# Nanobody mutants against a Clostridia short-chain dehydrogenase

The target is a short-chain dehydrogenase from Clostridia.

Target sequence: MSKFEFGIIENFENDKWYSKYEPEKYNCVSVNDDTIDKIMEGYHDELAKIKTYFQTKSQEGRGIDYAGVTLIPPESLEGFLAVIKKANERLKDKELEDLVKKINEAKACGKHIICYGL

Starting nanobody, numbered sequentially along the chain: QVQLVESGGGLAKPGGSLRLSCVATGTLPRINVMGWYRQAPGKDRELVAEIDKFGFTRYADSVKGRFTISRDDAKNAVYLQMSDLKSEDTAVYYCNIRSAEVRRGEVVDVFYWGQGTRVTVSS

Backbone model:
């Protein structure tokens, strides 16, 4: 029912306010809220160390906004990937496998991930 | 629609304690953050404490060590235990929740506020 959506921003714009809900534009994959809840409960401290931005690069944050838009910059993808892979060693979730693939794609190309928590 | 019902305010002596309560009712959105703000006469409203979905807290420097925020998701409630009260804590305290939704294709933050409960600390 409720879900998080993760996609790749192909051409990141430093001054843009990423407030439009357009997950198809970023070819998002979905992760069910229950799965995200388990990750946040088990790894919130690790996620909180990951530099992110909320909606625009001028709004510095850490971790993933539970209700809103998060931008995960390329420099943060290794840390984010590590958390997701560690969580999935136990959860063995297909949606997290797809997320790992998306993170690796973004990391290889030096791109931002956009995350919708709605 | 969402309604926030606050209680627990009142008069206290310096060094005393009060416990504020806030219960969210109605058709509730996804609640990310619950919190307390306060506004003293002639001043801007300021954050006192907030607590996220997973129990992580943030406090204003002026209240650290004296105030404790807690959350009961089963009751959709947030509490502020105020101890070692000081005259500068005198203010109207507002319960707040933050969510997000899509309006006209845009993801927007949505804030819900209570009507406030007055706390007065005087000798």
């Amino acid at each position: 029912m409720s879900k998080f959506e993760f996609g790749i921003i192909e051409n990141f714009e430093n001054d843009k306010w990423y407030s439009k809900y357009e997950p198809e534009k970023y070819n998002c994959v979905s992760v069910n809220d229950d799965t995200i809840d388990k990750i946040m409960e088990g790894y919130h401290d690790e996620l909180a160390k990951i530099k992110t931005y909320f909606q625009t690069k001028s709004q510095e944050g850490r971790g993933i906004d539970y209700a809103g838009v998060t931008l995960i910059p390329p420099e943060s993808l290794e840390g984010f990937l590590a958390v997701i892979k560690k969580a999935n060693e136990r959860l063995k979730d297909k949606e997290l496998e797809d997320l790992v693939k998306k993170i690796n794609e973004a990391k290889a190309c030096g791109k931002h991930i956009i995350c919708y928590g709605l | 629609q969402v309604q926030l019902v606050e209680s627990g305010g009142g008069l206290a002596k310096p060094g005393g304690s009060l416990r504020l309560s806030c219960v969210a009712t109605g058709t509730l959105p996804r609640i990310n953050v619950m919190g307390w703000y306060r506004q003293a006469p002639g001043k801007d409203r300021e954050l006192v404490a907030e607590i996220d979905k997973f129990g992580f807290t943030r406090y204003a420097d002026s209240v650290k060590g004296r105030f404790t925020i807690s959350r009961d998701d089963a009751k959709n409630a947030v509490y502020l235990q105020m101890s070692d009260l000081k005259s500068e804590d005198t203010a109207v305290y507002y319960c707040n929740i933050r969510s997000a939704e899509v309006r006209r294709g845009e993801v927007v933050d949505v804030f819900y506020w209570g009507q406030g409960t007055r706390v007065t600390v005087s000798s």

All structures and effects on binding are computed predictions, not measurements.

## 1. Binder positions 56 and 100

With asparagine in place of Phe56 and leucine in place of Ala100, predicted affinity falls sharply. Phe56 has no stable target contact, while Ala100 rests against the target's Ala67. Leucine may crowd that spot, but the mutant cannot be placed reliably and neither edit is isolated. The starting design remains the baseline.

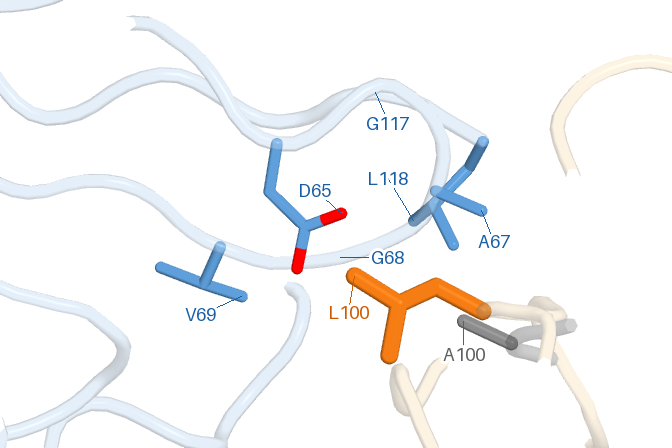
Leucine in place of Ala100, overlaid on the baseline pose near target Ala67, with the old side chain gray, the new one orange and target residues blue. Dashes in these pictures mark polar contacts in a single prediction; the text follows the consensus of the predictions, so the two can differ.

## 2. Binder position 106

Predicted affinity for the mutant with alanine in place of Glu106 goes far down. The CDR3 glutamate hydrogen-bonds to target Ser19 and lies against Lys20. Alanine lacks its reach and polar end, a plausible cause, although the mutant's binding geometry is uncertain.

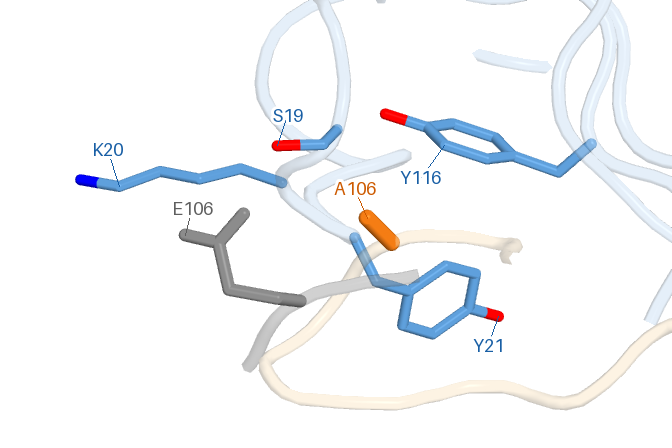
Alanine in place of Glu106, overlaid on the baseline pose near target Ser19 and Lys20.

## 3. Binder positions 31 and 54

Lysine in place of Ile31 and tyrosine in place of Phe54 leave the nanobody a stronger predicted binder. In CDR1, isoleucine only grazes target Tyr66. Lysine lies along Phe4, Tyr66 and Leu118, forms a salt bridge with Asp33 and hydrogen-bonds to the Lys3 and Leu118 backbones, partly taking over from the binder's Arg30.

In CDR2, phenylalanine contacts target Met40 and His44. Tyrosine covers Asp37, Met40, Glu41 and Tyr66, hydrogen-bonding to Asp37 and, through its backbone, to His44. The binder's Phe56 also settles onto target Met40 and Leu47. The two edits share the credit and enter the baseline together.

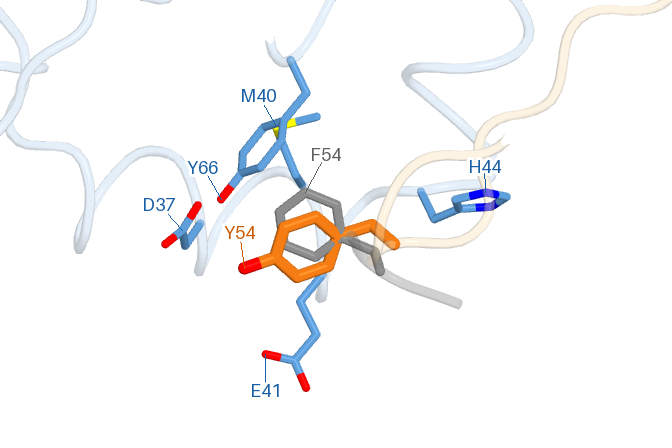
Tyrosine in place of Phe54, with target Asp37, Met40, Glu41, His44 and Tyr66.

## 4. Binder position 30

With lysine in place of Arg30, predicted affinity is essentially flat. Arginine forms salt bridges with target Asp33, Asp34 and Asp37, whereas lysine merely brushes Tyr66. The contacts do not explain this tolerance, though exposed salt bridges often contribute little. Arg30 stays.

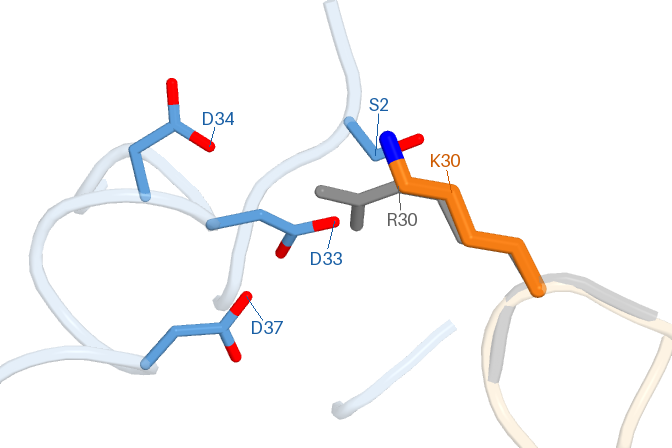
Lysine in place of Arg30, with target Asp33, Asp34 and Asp37.

## 5. Binder positions 31 and 54

Predicted affinity goes down for the mutant with methionine in place of Lys31 and histidine in place of Tyr54. Methionine still contacts target Phe4 and Tyr66 but loses lysine's salt bridge and hydrogen bonds. Histidine keeps most of tyrosine's contacts, so the missing amine is a likely, though not isolated, cause. Neither edit is kept.

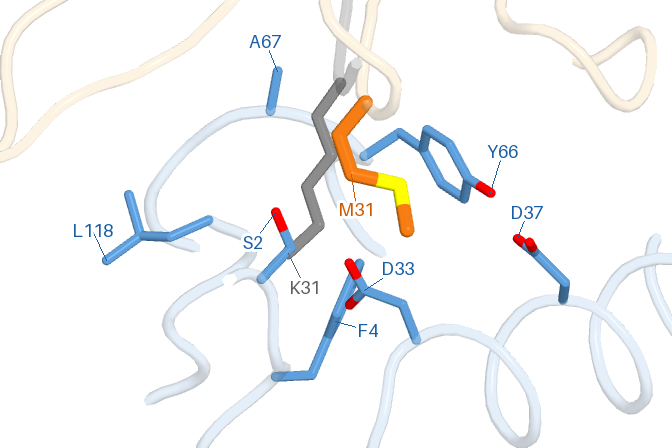
Methionine in place of Lys31, with target Phe4, Asp33, Tyr66 and Leu118.

## 6. Binder positions 31 and 54

Serine in place of Lys31 and arginine in place of Tyr54 leave a much weaker predicted binder. Of the target residues previously contacted, the short serine retains only Tyr66 and the arginine only Met40, despite the acids nearby. Either loss could account for the drop, and the baseline stands.

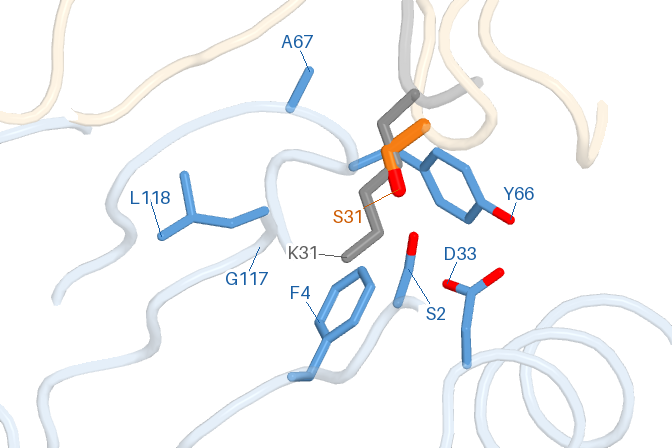
Serine in place of Lys31, with target Phe4, Asp33, Tyr66 and Leu118.

## 7. Binder position 31

With arginine in place of Lys31, computed affinity holds roughly level. Arginine preserves the salt bridge to target Asp33 and both backbone hydrogen bonds, adding another to the Tyr66 backbone and a contact with Gly117. A long cation appears to meet the site's needs here, but the extra contacts bring no gain. Lys31 stays.

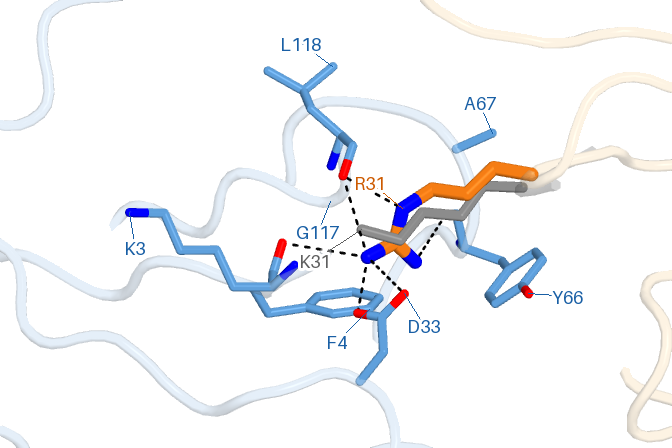
Arginine in place of Lys31, with target Lys3, Asp33, Tyr66, Gly117 and Leu118.

## 8. Binder position 55

Predicted affinity for the mutant with histidine in place of Gly55 goes up. Glycine scarcely meets target His44, whereas the histidine's backbone hydrogen-bonds to it. Because glycine has the same backbone groups, the benefit may come from a less flexible CDR2 loop. His55 joins the baseline.

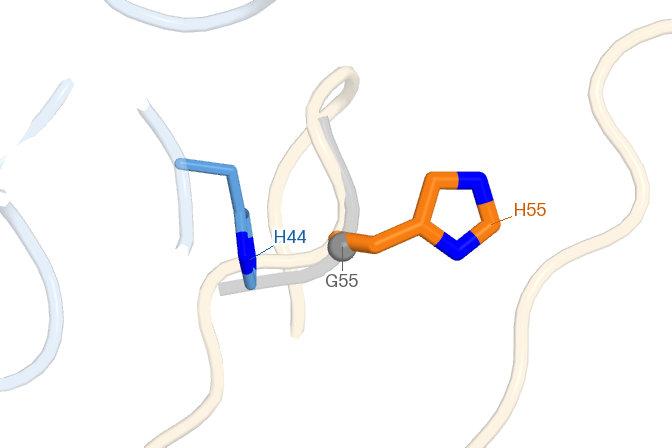
Histidine in place of Gly55, with target His44.

## 9. Binder positions 50 and 99

Tyrosine in place of Glu50 and glycine in place of Ser99 make the nanobody a far weaker predicted binder. Glu50 grazes the target's Phe54, and tyrosine finds no lasting contact. Serine and glycine both only skim target Ala67. These marginal contacts do not explain the drop, although the binder's Tyr54 and Phe56 lose some packing. Both edits are discarded.

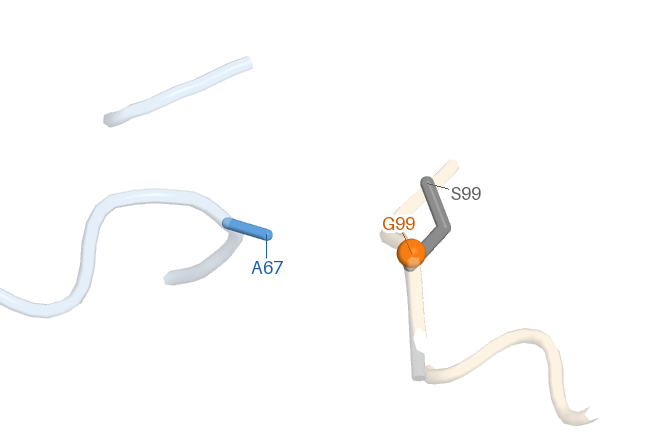
Glycine in place of Ser99, with target Ala67.

## 10. Binder position 31

With phenylalanine in place of Lys31, predicted affinity drops steeply. The ring lies against target Phe4, Asp33 and Tyr66 but cannot form lysine's salt bridge or hydrogen bonds. The binder's His55 and Phe56 also lose contacts. Packing alone seems insufficient at this position.

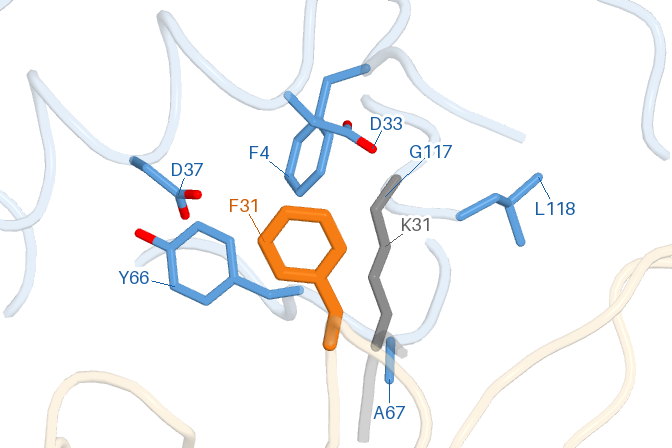
Phenylalanine in place of Lys31, with target Phe4, Asp33 and Tyr66.

## 11. Binder position 31

Predicted affinity for the mutant with tyrosine in place of Lys31 also goes far down. Tyrosine hydrogen-bonds to target Asp33 and extends its packing to Ser2 and Ile36, but lysine's salt bridge and bonds to the target backbone disappear. The binder's His55 and Phe56 again lose contacts. A neutral hydroxyl apparently cannot replace the amine.

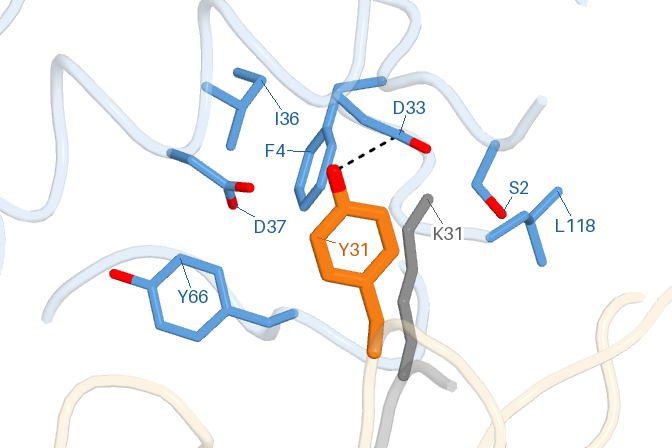
Tyrosine in place of Lys31, with target Ser2, Phe4, Asp33, Ile36 and Tyr66.

## 12. Binder position 32

Lysine in place of Asn32 leaves a markedly weaker predicted binder. Asparagine lightly touches target Tyr66 and Ala67, and lysine only Tyr66. So small a contact change does not account for the result, and asparagine may instead help shape CDR1. Asn32 stays.

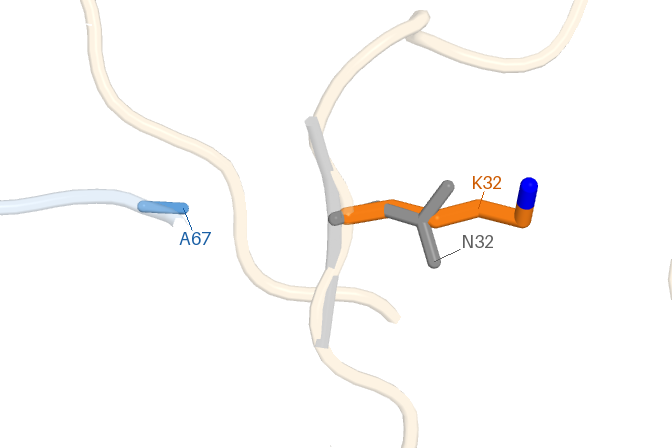
Lysine in place of Asn32, with target Ala67.

## 13. Binder position 54

With phenylalanine in place of Tyr54, restoring the original residue, predicted affinity rises. The ring still covers target Asp37, Met40, Glu41 and Tyr66, though this position's hydrogen bonds are gone. The binder's Lys53 gains a salt bridge to Asp37, and its Lys31 now packs against Asp33. The hydroxyl thus seems dispensable, suggesting that Lys31 drove the gain in mutant 3. Phe54 enters the baseline.

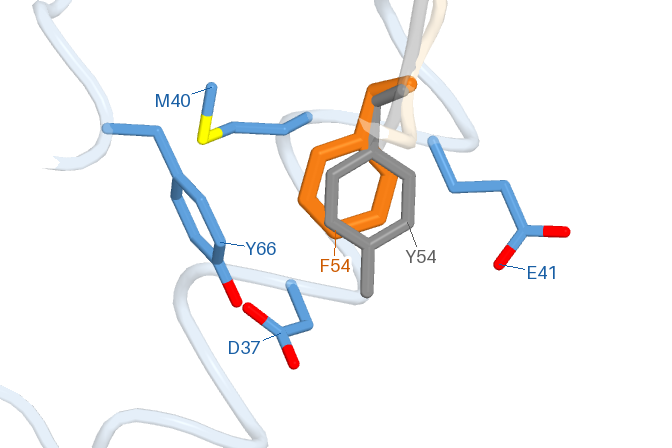
Phenylalanine in place of Tyr54, with target Asp37, Met40, Glu41 and Tyr66.

## 14. Binder positions 58 and 98

Predicted affinity goes far down for the mutant with glutamine in place of Arg58 and histidine in place of Arg98. Arg58 rests on the target's Phe54, while Arg98 forms a salt bridge with Asp65 and hydrogen-bonds to the Ala67 backbone. Neither shorter replacement holds a contact. Their shares of the loss cannot be separated, and both arginines stay.

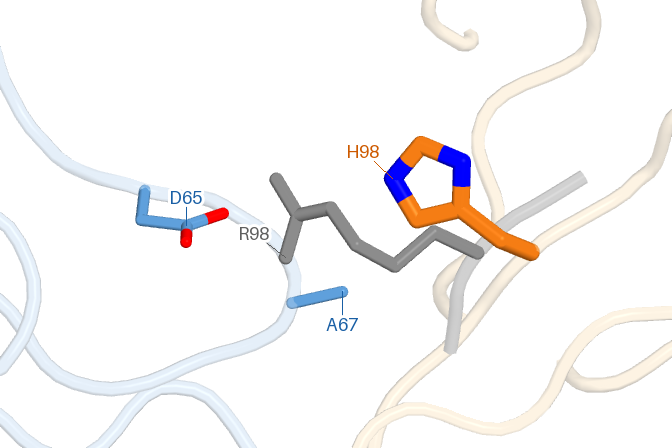
Histidine in place of Arg98, with target Asp65 and Ala67.

## 15. Binder position 56

Glutamate in place of Phe56 leaves a weaker predicted binder. Phenylalanine lies across target Met40, His44, Leu47 and Ala48. Glutamate trades this for a salt bridge with Arg62, and the binder's His55 loses its hydrogen bond. The ion pair probably cannot compensate for uncovering a largely hydrophobic patch, and Phe56 stays.

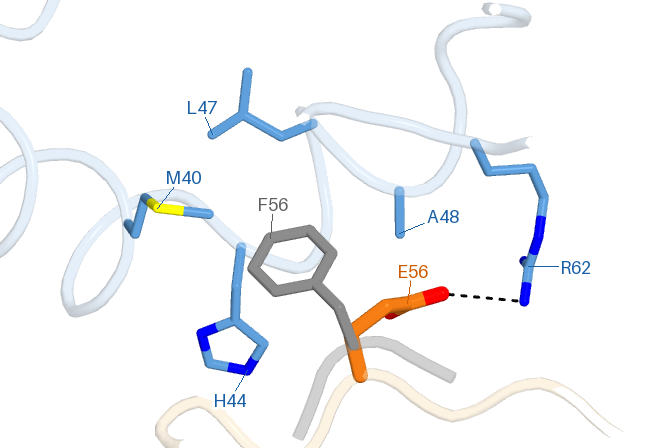
Glutamate in place of Phe56, with target Met40, His44, Leu47, Ala48 and Arg62.

## 16. Binder position 31

With arginine in place of Lys31, now alongside Phe54 and His55, predicted affinity declines. Arginine keeps the salt bridge to target Asp33 and the hydrogen bond to the Leu118 backbone, but loses the bond to Lys3 and the packing against Asp33. The contrast with mutant 7 suggests that its fit depends on the rest of the binder. Lys31 stays.

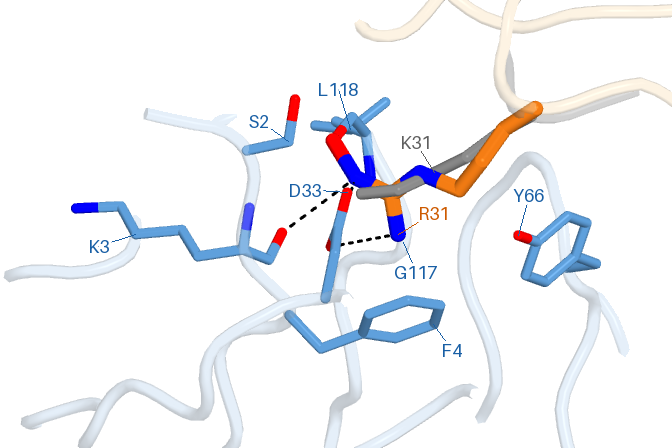
Arginine in place of Lys31, with target Lys3, Phe4, Asp33, Tyr66 and Leu118.

## 17. Binder positions 33 and 109

Predicted affinity stays about the same for the mutant with leucine in place of Val33 and alanine in place of Asp109. Valine grazes target Asp65 and Ala67, while leucine packs against Ala67. Position 109 makes no stable contact in either form. Both sites appear peripheral, and neither edit is adopted.

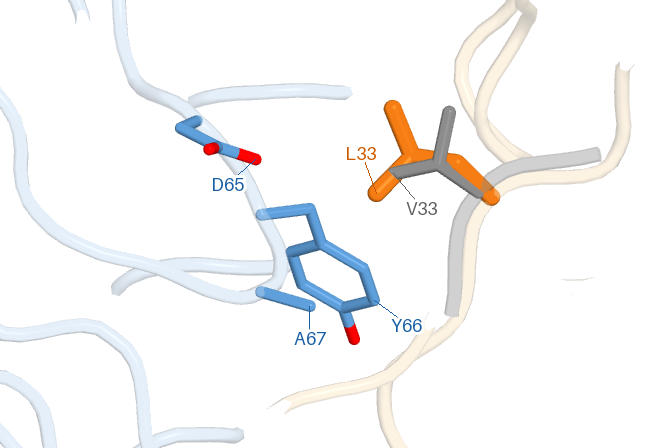
Leucine in place of Val33, with target Asp65, Tyr66 and Ala67.

## Final design and target preferences

The best design is mutant 13, with lysine in place of Ile31 and histidine in place of Gly55. Its interface is confidently modelled, and its predicted binding is far better than that of the starting nanobody.

Final sequence: QVQLVESGGGLAKPGGSLRLSCVATGTLPRKNVMGWYRQAPGKDRELVAEIDKFHFTRYADSVKGRFTISRDDAKNAVYLQMSDLKSEDTAVYYCNIRSAEVRRGEVVDVFYWGQGTRVTVSS

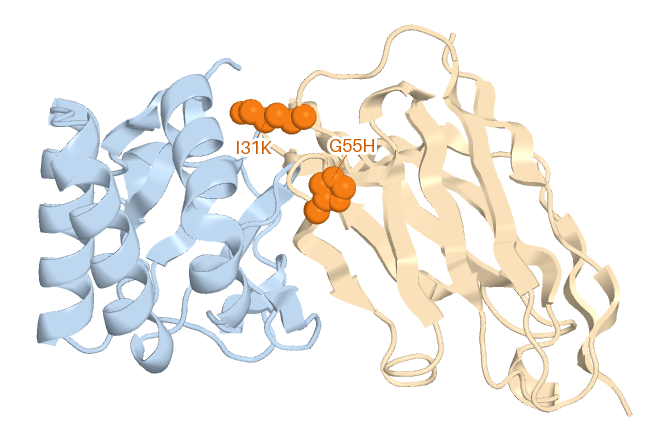
The final complex, with the target pale blue, the binder pale orange and side chains that differ from the start as orange spheres.

The predictions favor a long, slender cation at binder position 31, preferably lysine, reaching past target Phe4 and Tyr66 to Asp33 and the Lys3 and Leu118 backbones. In CDR2, they favor phenylalanines at 54 and 56 over the target's helical surface around Met40, with His55 between them bonding to His44 through its backbone.

In CDR3, they support keeping Glu106 beside target Ser19 and Lys20 and, less certainly, Arg98 against Asp65. The binder's Gly105 and Val107, never varied, pair with the backbone of target Tyr21 and Ser19.

The predictions disfavor aromatic rings at binder position 31, lysine at 32, glutamate at 56 and alanine at 106. Extra contacts alone do not reliably improve predicted binding, and lightly contacting residues such as Asn32 are not necessarily free to change.